Biochemist: The target is 8-oxo-dGTP diphosphatase, with this sequence: MKIIDVAVGVIKRDNQIFISKRADELHQGGLWEFPGGKVEQQETVEQATARELLEEIGIKVLEQSEFMLIEHDYGDKQVRLHIQLIDKFLNEPSGKEGQRTQWVAIENLHLLAFPAANKAIIEKLESVF

The starting design is a 90-residue minibinder: SEAARRYAQMLWEEIEDMLMIANLVSGRDLRQRRRRGEMARLEHLERLLRRFGRMFARARELYERGRVDELERVYNAADPLFNEILEAAD

Folding the sequences together gives this model.
Amino acid sequence: MKIIDVAVGVIKRDNQIFISKRADELHQGGLWEFPGGKVEQQETVEQATARELLEEIGIKVLEQSEFMLIEHDYGDKQVRLHIQLIDKFLNEPSGKEGQRTQWVAIENLHLLAFPAANKAIIEKLESVF
Amino acid sequence: SEAARRYAQMLWEEIEDMLMIANLVSGRDLRQRRRRGEMARLEHLERLLRRFGRMFARARELYERGRVDELERVYNAADPLFNEILEAAD
């Protein structure tokens, strides 16, 4: 069993969450996403989260906490999505790689298309906040 | 039927999550191209992601049109491709 750890950042400012959509050429991929990436060797989840958010959207994370763990089994590999809540950070987030981005009120997240695993994140956001 | 629609939804939701995970595990490598000695791996990873993207678009169409048998065939092809992506992104 090989385990792949992935950090996912839920960036919250007041009642709004920062989300992005890939700028792919097909447009049929039109699903919104939370930023993140693979946890590299010799990193903690917290280090990977901070690194990815700085690289992808240009923010410096000041505080983060574990919000959820979502696991997917793919036979001989398991992917663990470490969902980190970011509620204190520096700089204005932006799509540094050309992705479309926006701030969305928590109560409106359910109106947008997300991958199925992300719906669990949205449900928890709605229940906690 | 209701059972067929639930099955199609399950297959589609799996493909949605595979694409999300594929992008999350691959993004940094492709974004940064850190090491020249890995160009063959990165080119391979990029080809796999493009193939998955085409399958995703096909799967979405089939799901939206209720074409359960064709969607299942796409899923059966997507599963091994996703595993190749995970291997290549390692």

How does it sit on the target?

Structural biologist: Every structure and binding outcome here comes from prediction, not measurement. Helix 1 supplies most of the interface. Binder D17 hydrogen-bonds to target H72 and the backbone of A116 and A117, while binder I21 nestles against target H72, Y74 and V79. Further along, binder L24 meets target V6 and G36, and binder R31 forms salt bridges with target E52, E55 and E97. Helix 2 rests F56 against target L31, and helix 3 brings F82 to target Y74 and L86 to target I4 and K77.

Biochemist: That is our working design, then. I only have budget for variants that improve binding. Does E13K qualify?

Structural biologist: It doesn't; predicted binding is flat. Glutamate and lysine both lean on target A116 from helix 1, and binder L49 picks up target H27. Charge seems to matter little at position 13, and E13 stays.

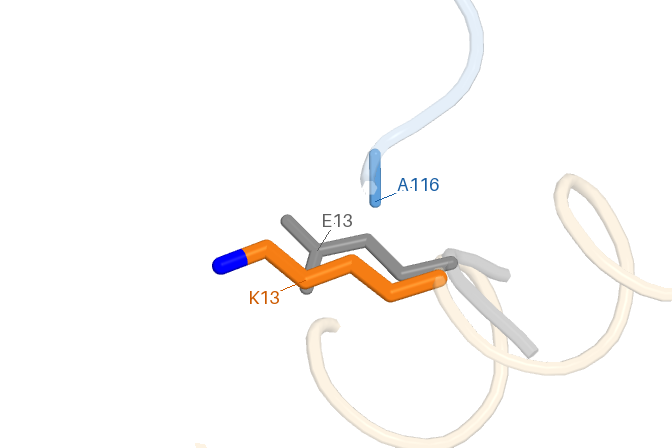
Binder edit E13K beside target A116, with the old side chain gray, the new one orange and target residues blue. Throughout, dashed lines are the polar contacts of just the one model drawn; the description keeps to bonds found in a majority of the models.

Biochemist: Would a variant with E16D, D17P and M18V bind less well than the working design?

Structural biologist: Yes, it is predicted to bind less well. The shorter binder D16 loses target L31 and P115, though binder V18 still reaches target Y74. Proline at 17 gives up the aspartate's hydrogen bonds and may distort helix 1, but this trial cannot separate the edits.

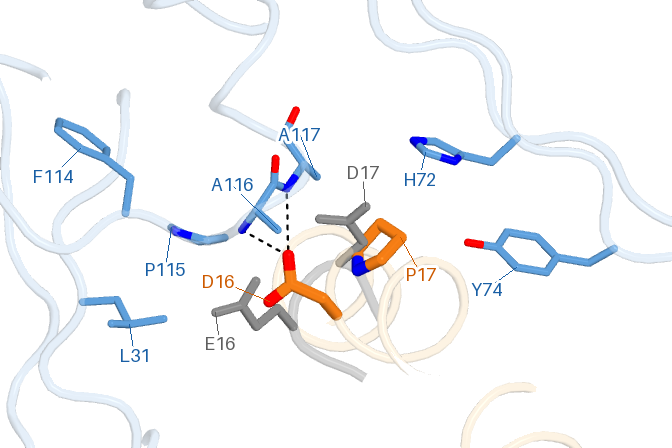
E16D and D17P near target L31, H72, P115, A116 and A117.

Biochemist: What's the effect of I21L, L24P and L86I on binding?

Structural biologist: Negative, and strongly so in the prediction. Binder L21 and I86 keep their predecessors' partners, with L21 adding target L81, while binder P24 loses target G36. Proline lacks the amide hydrogen a helix relies on, which makes it a plausible suspect.

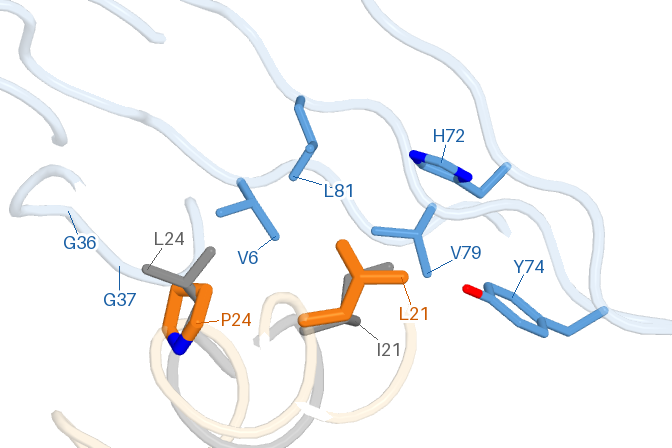
L24P and I21L with target V6, G36, H72, Y74, V79 and L81.

Biochemist: Does R60I with D90E earn a place in my budget?

Structural biologist: It doesn't; computed binding goes down. On helix 2, R60 only grazes target Q28, and isoleucine finds no lasting partner. At the binder's tip, E90 keeps the salt bridge to target K2. These local changes explain little, though binder Q32 also loses its hydrogen bond to target E55.

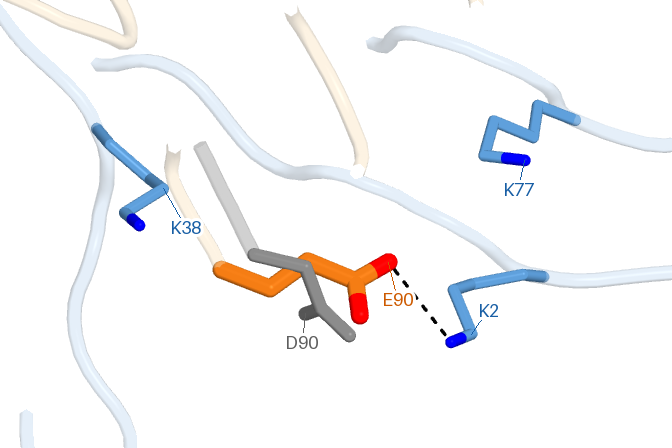
D90E near target K2, K38 and K77.

Biochemist: Would L24K with E87D weaken binding?

Structural biologist: No, it is expected to bind about as well. Binder K24 keeps the leucine's contacts and adds target G37, a salt bridge to E33 and a hydrogen bond to the F34 backbone. On helix 3, D87 still pairs with target K77 but no longer lies against it. The cost of burying a charge may offset the new bonds. Neither edit is kept.

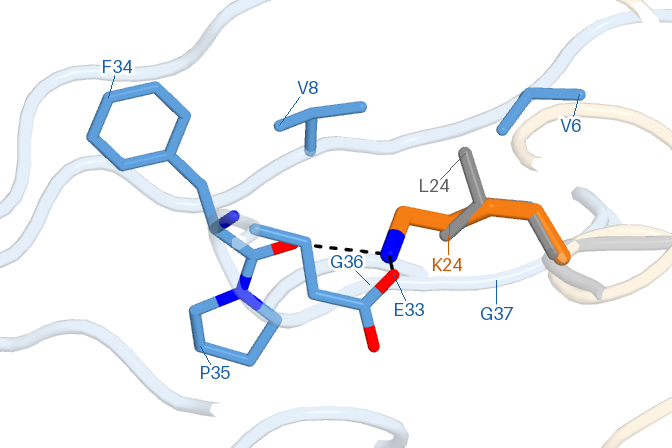
L24K among target V6, E33, F34, G36 and G37.

Biochemist: What's the effect of E16D with I21Q?

Structural biologist: Sharply negative, as modelled. Binder D16 loses target L31, while binder Q21 keeps the isoleucine's neighbors and adds hydrogen bonds to target H72 and Y74. Those bonds may not repay the cost of stripping water from an amide in a largely hydrophobic patch, although E16D could share the blame.

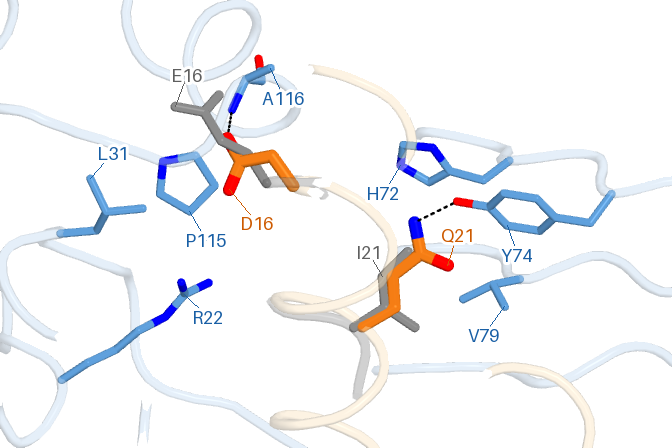
I21Q and E16D with target L31, H72, Y74, V79 and P115.

Biochemist: Does M18I with R31K qualify as an improvement?

Structural biologist: It doesn't; predicted binding falls. Binder I18 still meets target Y74, and binder K31 retains the arginine's salt bridges while adding target E56. Elsewhere, binder Q32 loses its bond to target E55, and binder E87 no longer lies against target K77. The contacts at the edited positions don't explain the drop.

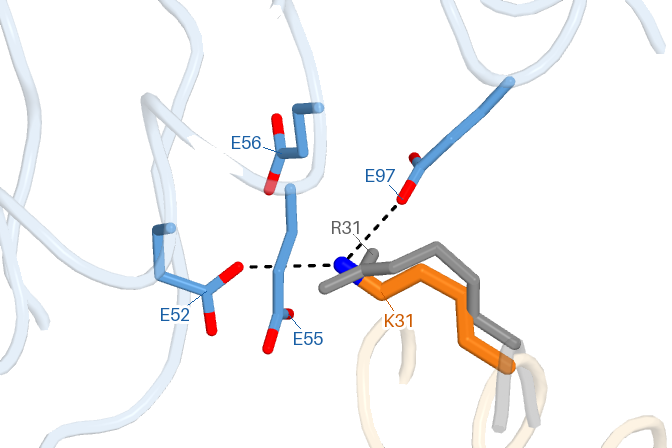
R31K facing target E52, E55, E56 and E97.

Biochemist: Would I21H with L24S bind less well than the working design?

Structural biologist: Yes, far less well in the prediction. Binder H21 adds target L81 and a hydrogen bond to Y74, while the small binder S24 no longer reaches target G36. Both edits put polar groups where hydrocarbon met the target, which probably suits these surfaces poorly.

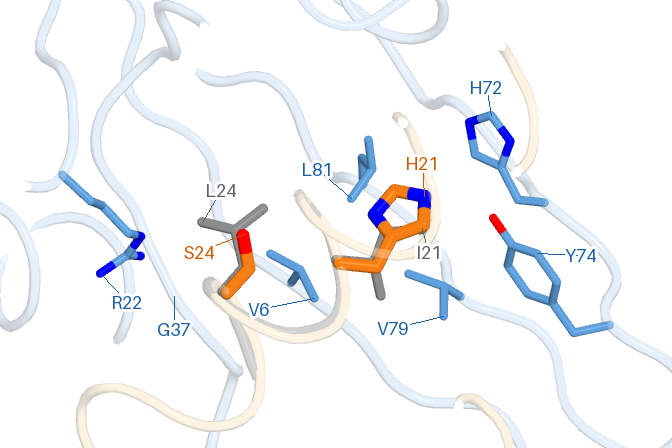
I21H and L24S with target V6, H72, Y74, V79 and L81.

Biochemist: What's the effect of R60E with D90E?

Structural biologist: Neutral, by prediction, so the working design stands. Binder E60 has no stable partner, and E90 again pairs with target K2. Since D90E also accompanied R60I, that earlier loss seems tied to the isoleucine, perhaps because position 60 prefers a polar side chain.

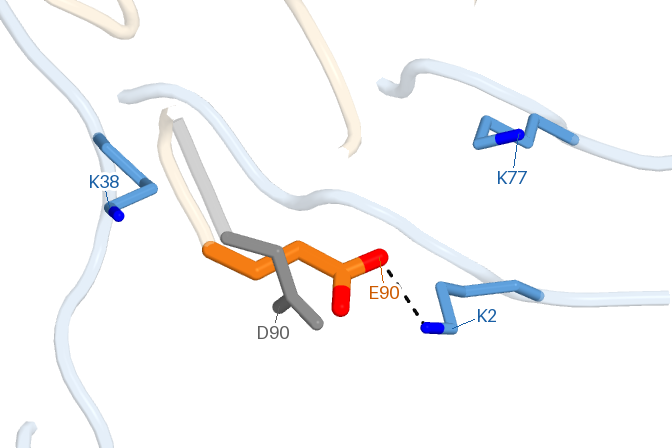
D90E alongside target K2, K38 and K77.

Biochemist: Is a variant with E16L, I21N and L86Q worth my budget?

Structural biologist: It isn't; computed binding drops steeply. Binder L16 loses target P115 and the hydrogen bond to the A116 backbone. Binder N21 trades close packing with target H72 and Y74 for hydrogen bonds. On helix 3, Q86 adds target K2, but binder E87 loses its salt bridge to target K77. A polar residue at 21 is again a suspect, though not an isolated one.

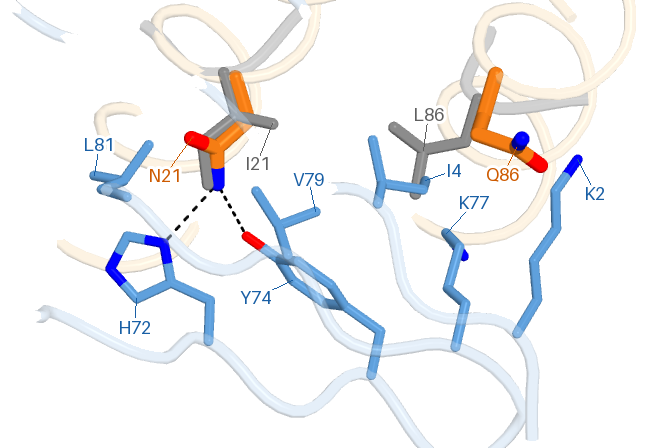
I21N and L86Q near target K2, I4, H72, Y74, K77 and V79.

Biochemist: Would the D79F variant bind less well?

Structural biologist: No, it is predicted to bind better. On helix 3, D79 has no consistent contact, whereas phenylalanine lies against target Y74, joining binder M18, I21 and F82 around that ring. This lone edit earns the credit, probably by extending the hydrophobic cluster. F79 enters the working design.

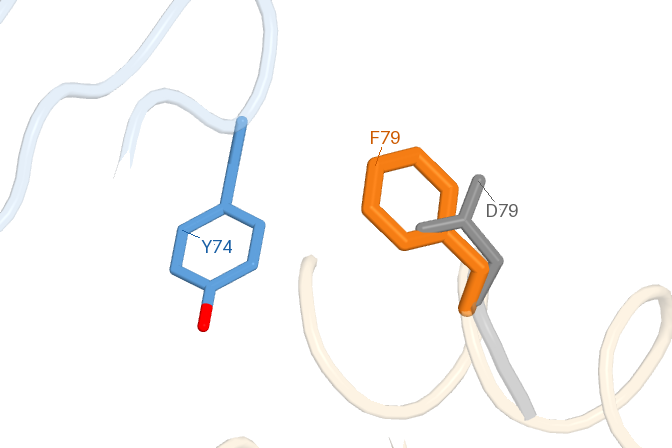
D79F beside target Y74.

Biochemist: What's the effect of M20K with N23D?

Structural biologist: Negative, as modelled. On helix 1, K20 keeps target P115 and adds E33, A117 and N118. Binder D23 gains a hydrogen bond to target H27 but sits near the like-charged E33. Meanwhile binder D17 loses its bonds to target H72 and the A116 backbone. Repulsion and that disturbance may outweigh the gains.

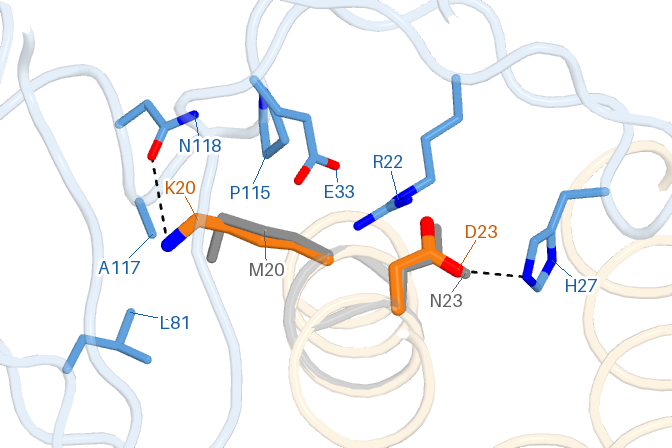
M20K and N23D among target R22, H27, E33, P115 and N118.

Biochemist: Does the combination of E13H, E16Q and L24Y qualify?

Structural biologist: It qualifies; predicted binding goes up. Binder H13 and Q16 preserve the glutamates' contacts while removing two negative charges. Binder Y24 keeps target V6 and G36, reaches V8 and G37, and hydrogen-bonds to the F34 backbone. Either the fuller fit or the altered charge could help. All three edits are carried forward.

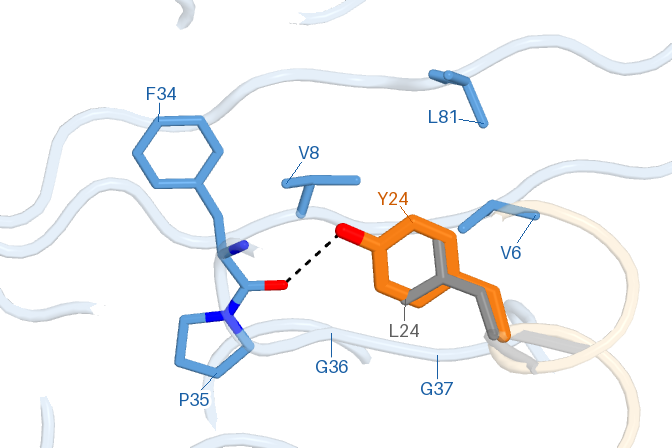
L24Y with target V6, V8, F34, G36 and G37.

Biochemist: Would Y24D, Q32Y and L86Y together weaken binding?

Structural biologist: Yes, greatly, according to the prediction. Binder D24 gives up target V8, F34, G36 and G37, and although it pairs with target R22, it also approaches the acidic E33. Binder Y32 finds no lasting partner, while Y86 adds hydrogen bonds to the backbone of target K2 and Q78. A short acid at 24 looks the likeliest liability.

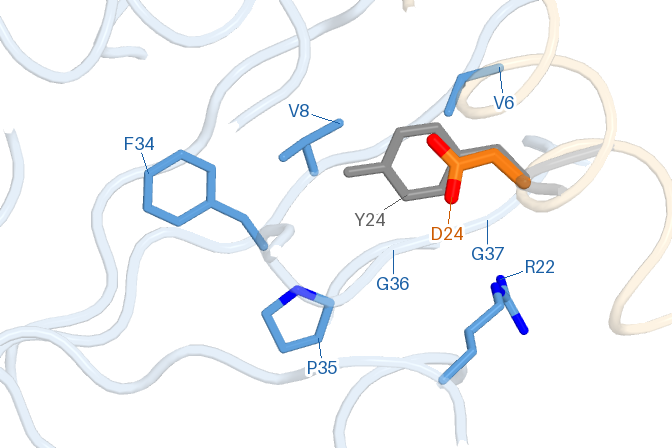
Y24D near target V6, V8, R22, F34 and G36.

Biochemist: What do E14V and M20F do to binding?

Structural biologist: Negative, with a large predicted loss. Binder E14 only brushes target Y74, so valine removes little direct contact. Binder F20 keeps target P115 and adds E33, but binder D17 loses its bonds to target H72 and A116, and binder F56 leaves target L31. The M20K variant shows the same losses, suggesting that replacing this methionine shifts how the binder sits.

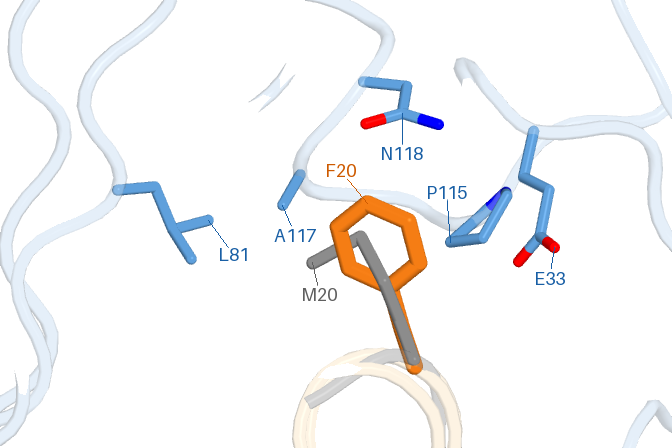
M20F beside target E33, P115 and A117.

Biochemist: Should I spend budget on D17Q with L86E?

Structural biologist: No; computed binding goes down. Binder Q17 hydrogen-bonds to target H72 and Y74 but lets go of the A116 and A117 backbone. Binder E86 gains salt bridges to target K2 and K77, while binder E87 loses its own. Aspartate's short, charged side chain may suit that backbone better, though either edit could be responsible.

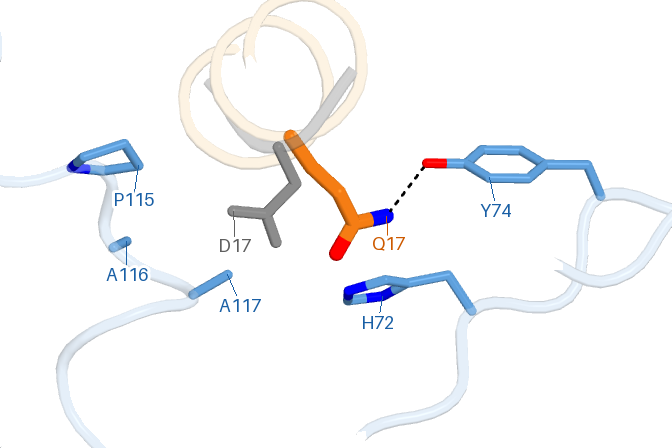
D17Q with target H72, Y74, A116 and A117.

Biochemist: Would F82Y bind less well than the working design?

Structural biologist: Yes, less well in the prediction. The helix 3 tyrosine keeps target Y74 and adds H72, but binder D17 loses its bond to H72, binder I21 loses target Y74, and binder N83 loses its bond to target K77. The extra hydroxyl seems to crowd a closely fitted cluster.

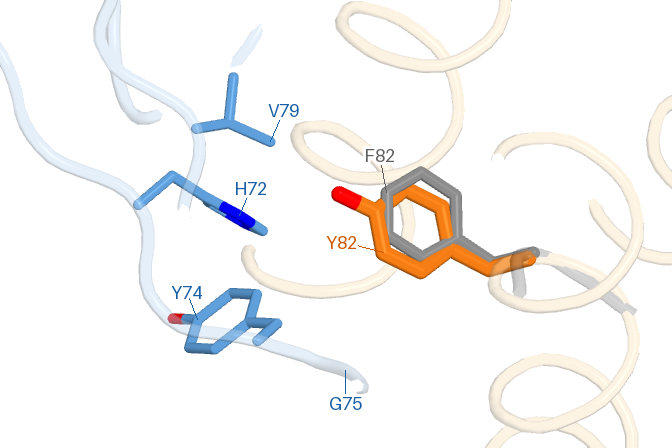
F82Y near target H72, Y74 and V79.

Biochemist: What's the effect of D17Y alone?

Structural biologist: Negative, as computed. The ring touches target H72, Y74, L81 and A117 but makes none of the aspartate's hydrogen bonds. Binder M18 also loses target Y74, and binder I21 loses target H72. Added bulk apparently cannot replace that polar anchor.

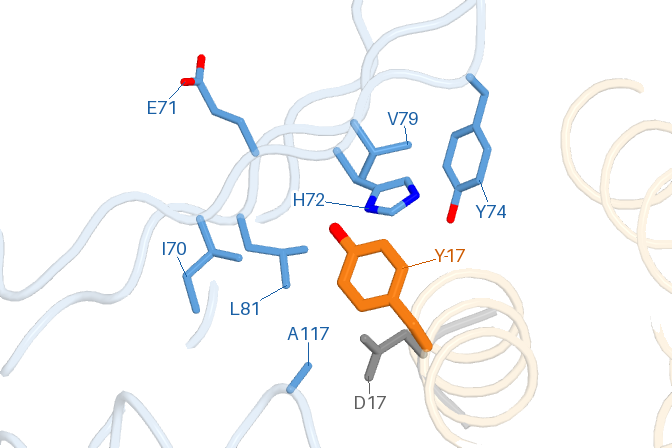
D17Y among target H72, Y74, L81 and A117.

Biochemist: Does Y24L with D29A qualify?

Structural biologist: It qualifies; predicted binding rises, and both edits are kept. Restoring leucine at 24 leaves only target V6 and G36 as partners, and neither residue at 29 holds a steady contact. Binder R28 switches its salt bridge from target E55 to E40, and binder D90 gains one to target K38, though helix 3 loses some contacts. Removing an acid near target E40 may help, but the edits are not separated. The tyrosine's extra contacts appear dispensable.

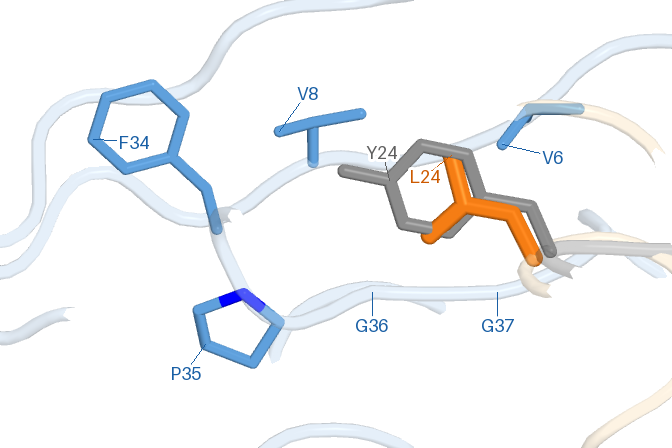
Y24L with target V6, V8, F34 and G36.

Biochemist: Which design comes out best overall?

Structural biologist: The one carrying E13H, E16Q, D29A and D79F, with a confidently modelled interface and far better predicted binding than the start: SEAARRYAQMLWHEIQDMLMIANLVSGRALRQRRRRGEMARLEHLERLLRRFGRMFARARELYERGRVDELERVYNAAFPLFNEILEAAD

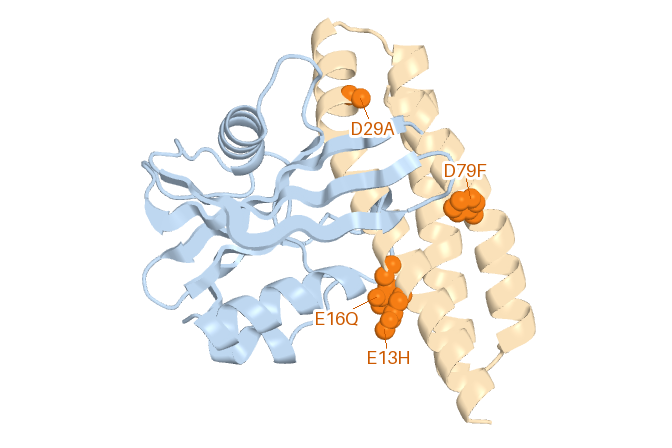
The whole final complex, with the target pale blue, the binder pale orange and side chains that differ from the start as orange spheres.

Biochemist: So what does this target want from a binder?

Structural biologist: The predictions favor a hydrophobic cluster around target Y74, built from binder M18, I21, F79 and F82, with F79 the only gain traced to a single edit. Beside it, they favor aspartate at binder position 17, bonded to target H72 and the A116 and A117 backbone, and methionine at 20 against target P115. Position 24 suits a side chain long enough to meet target V6 and G36, with leucine or tyrosine in the improved designs and lysine apparently tolerated. The best design also keeps binder R31 facing the target's glutamates and D90 near its lysines, with the acids at 13, 16 and 29 replaced.

They disfavor tyrosine at 17 or 82. On the weaker evidence of combined edits, they also argue against proline in helix 1, polar residues at 21, serine or aspartate at 24, and lysine or phenylalanine at 20. Extra contacts often fail to improve predicted binding, especially when they come at the expense of binder D17's hydrogen bonds.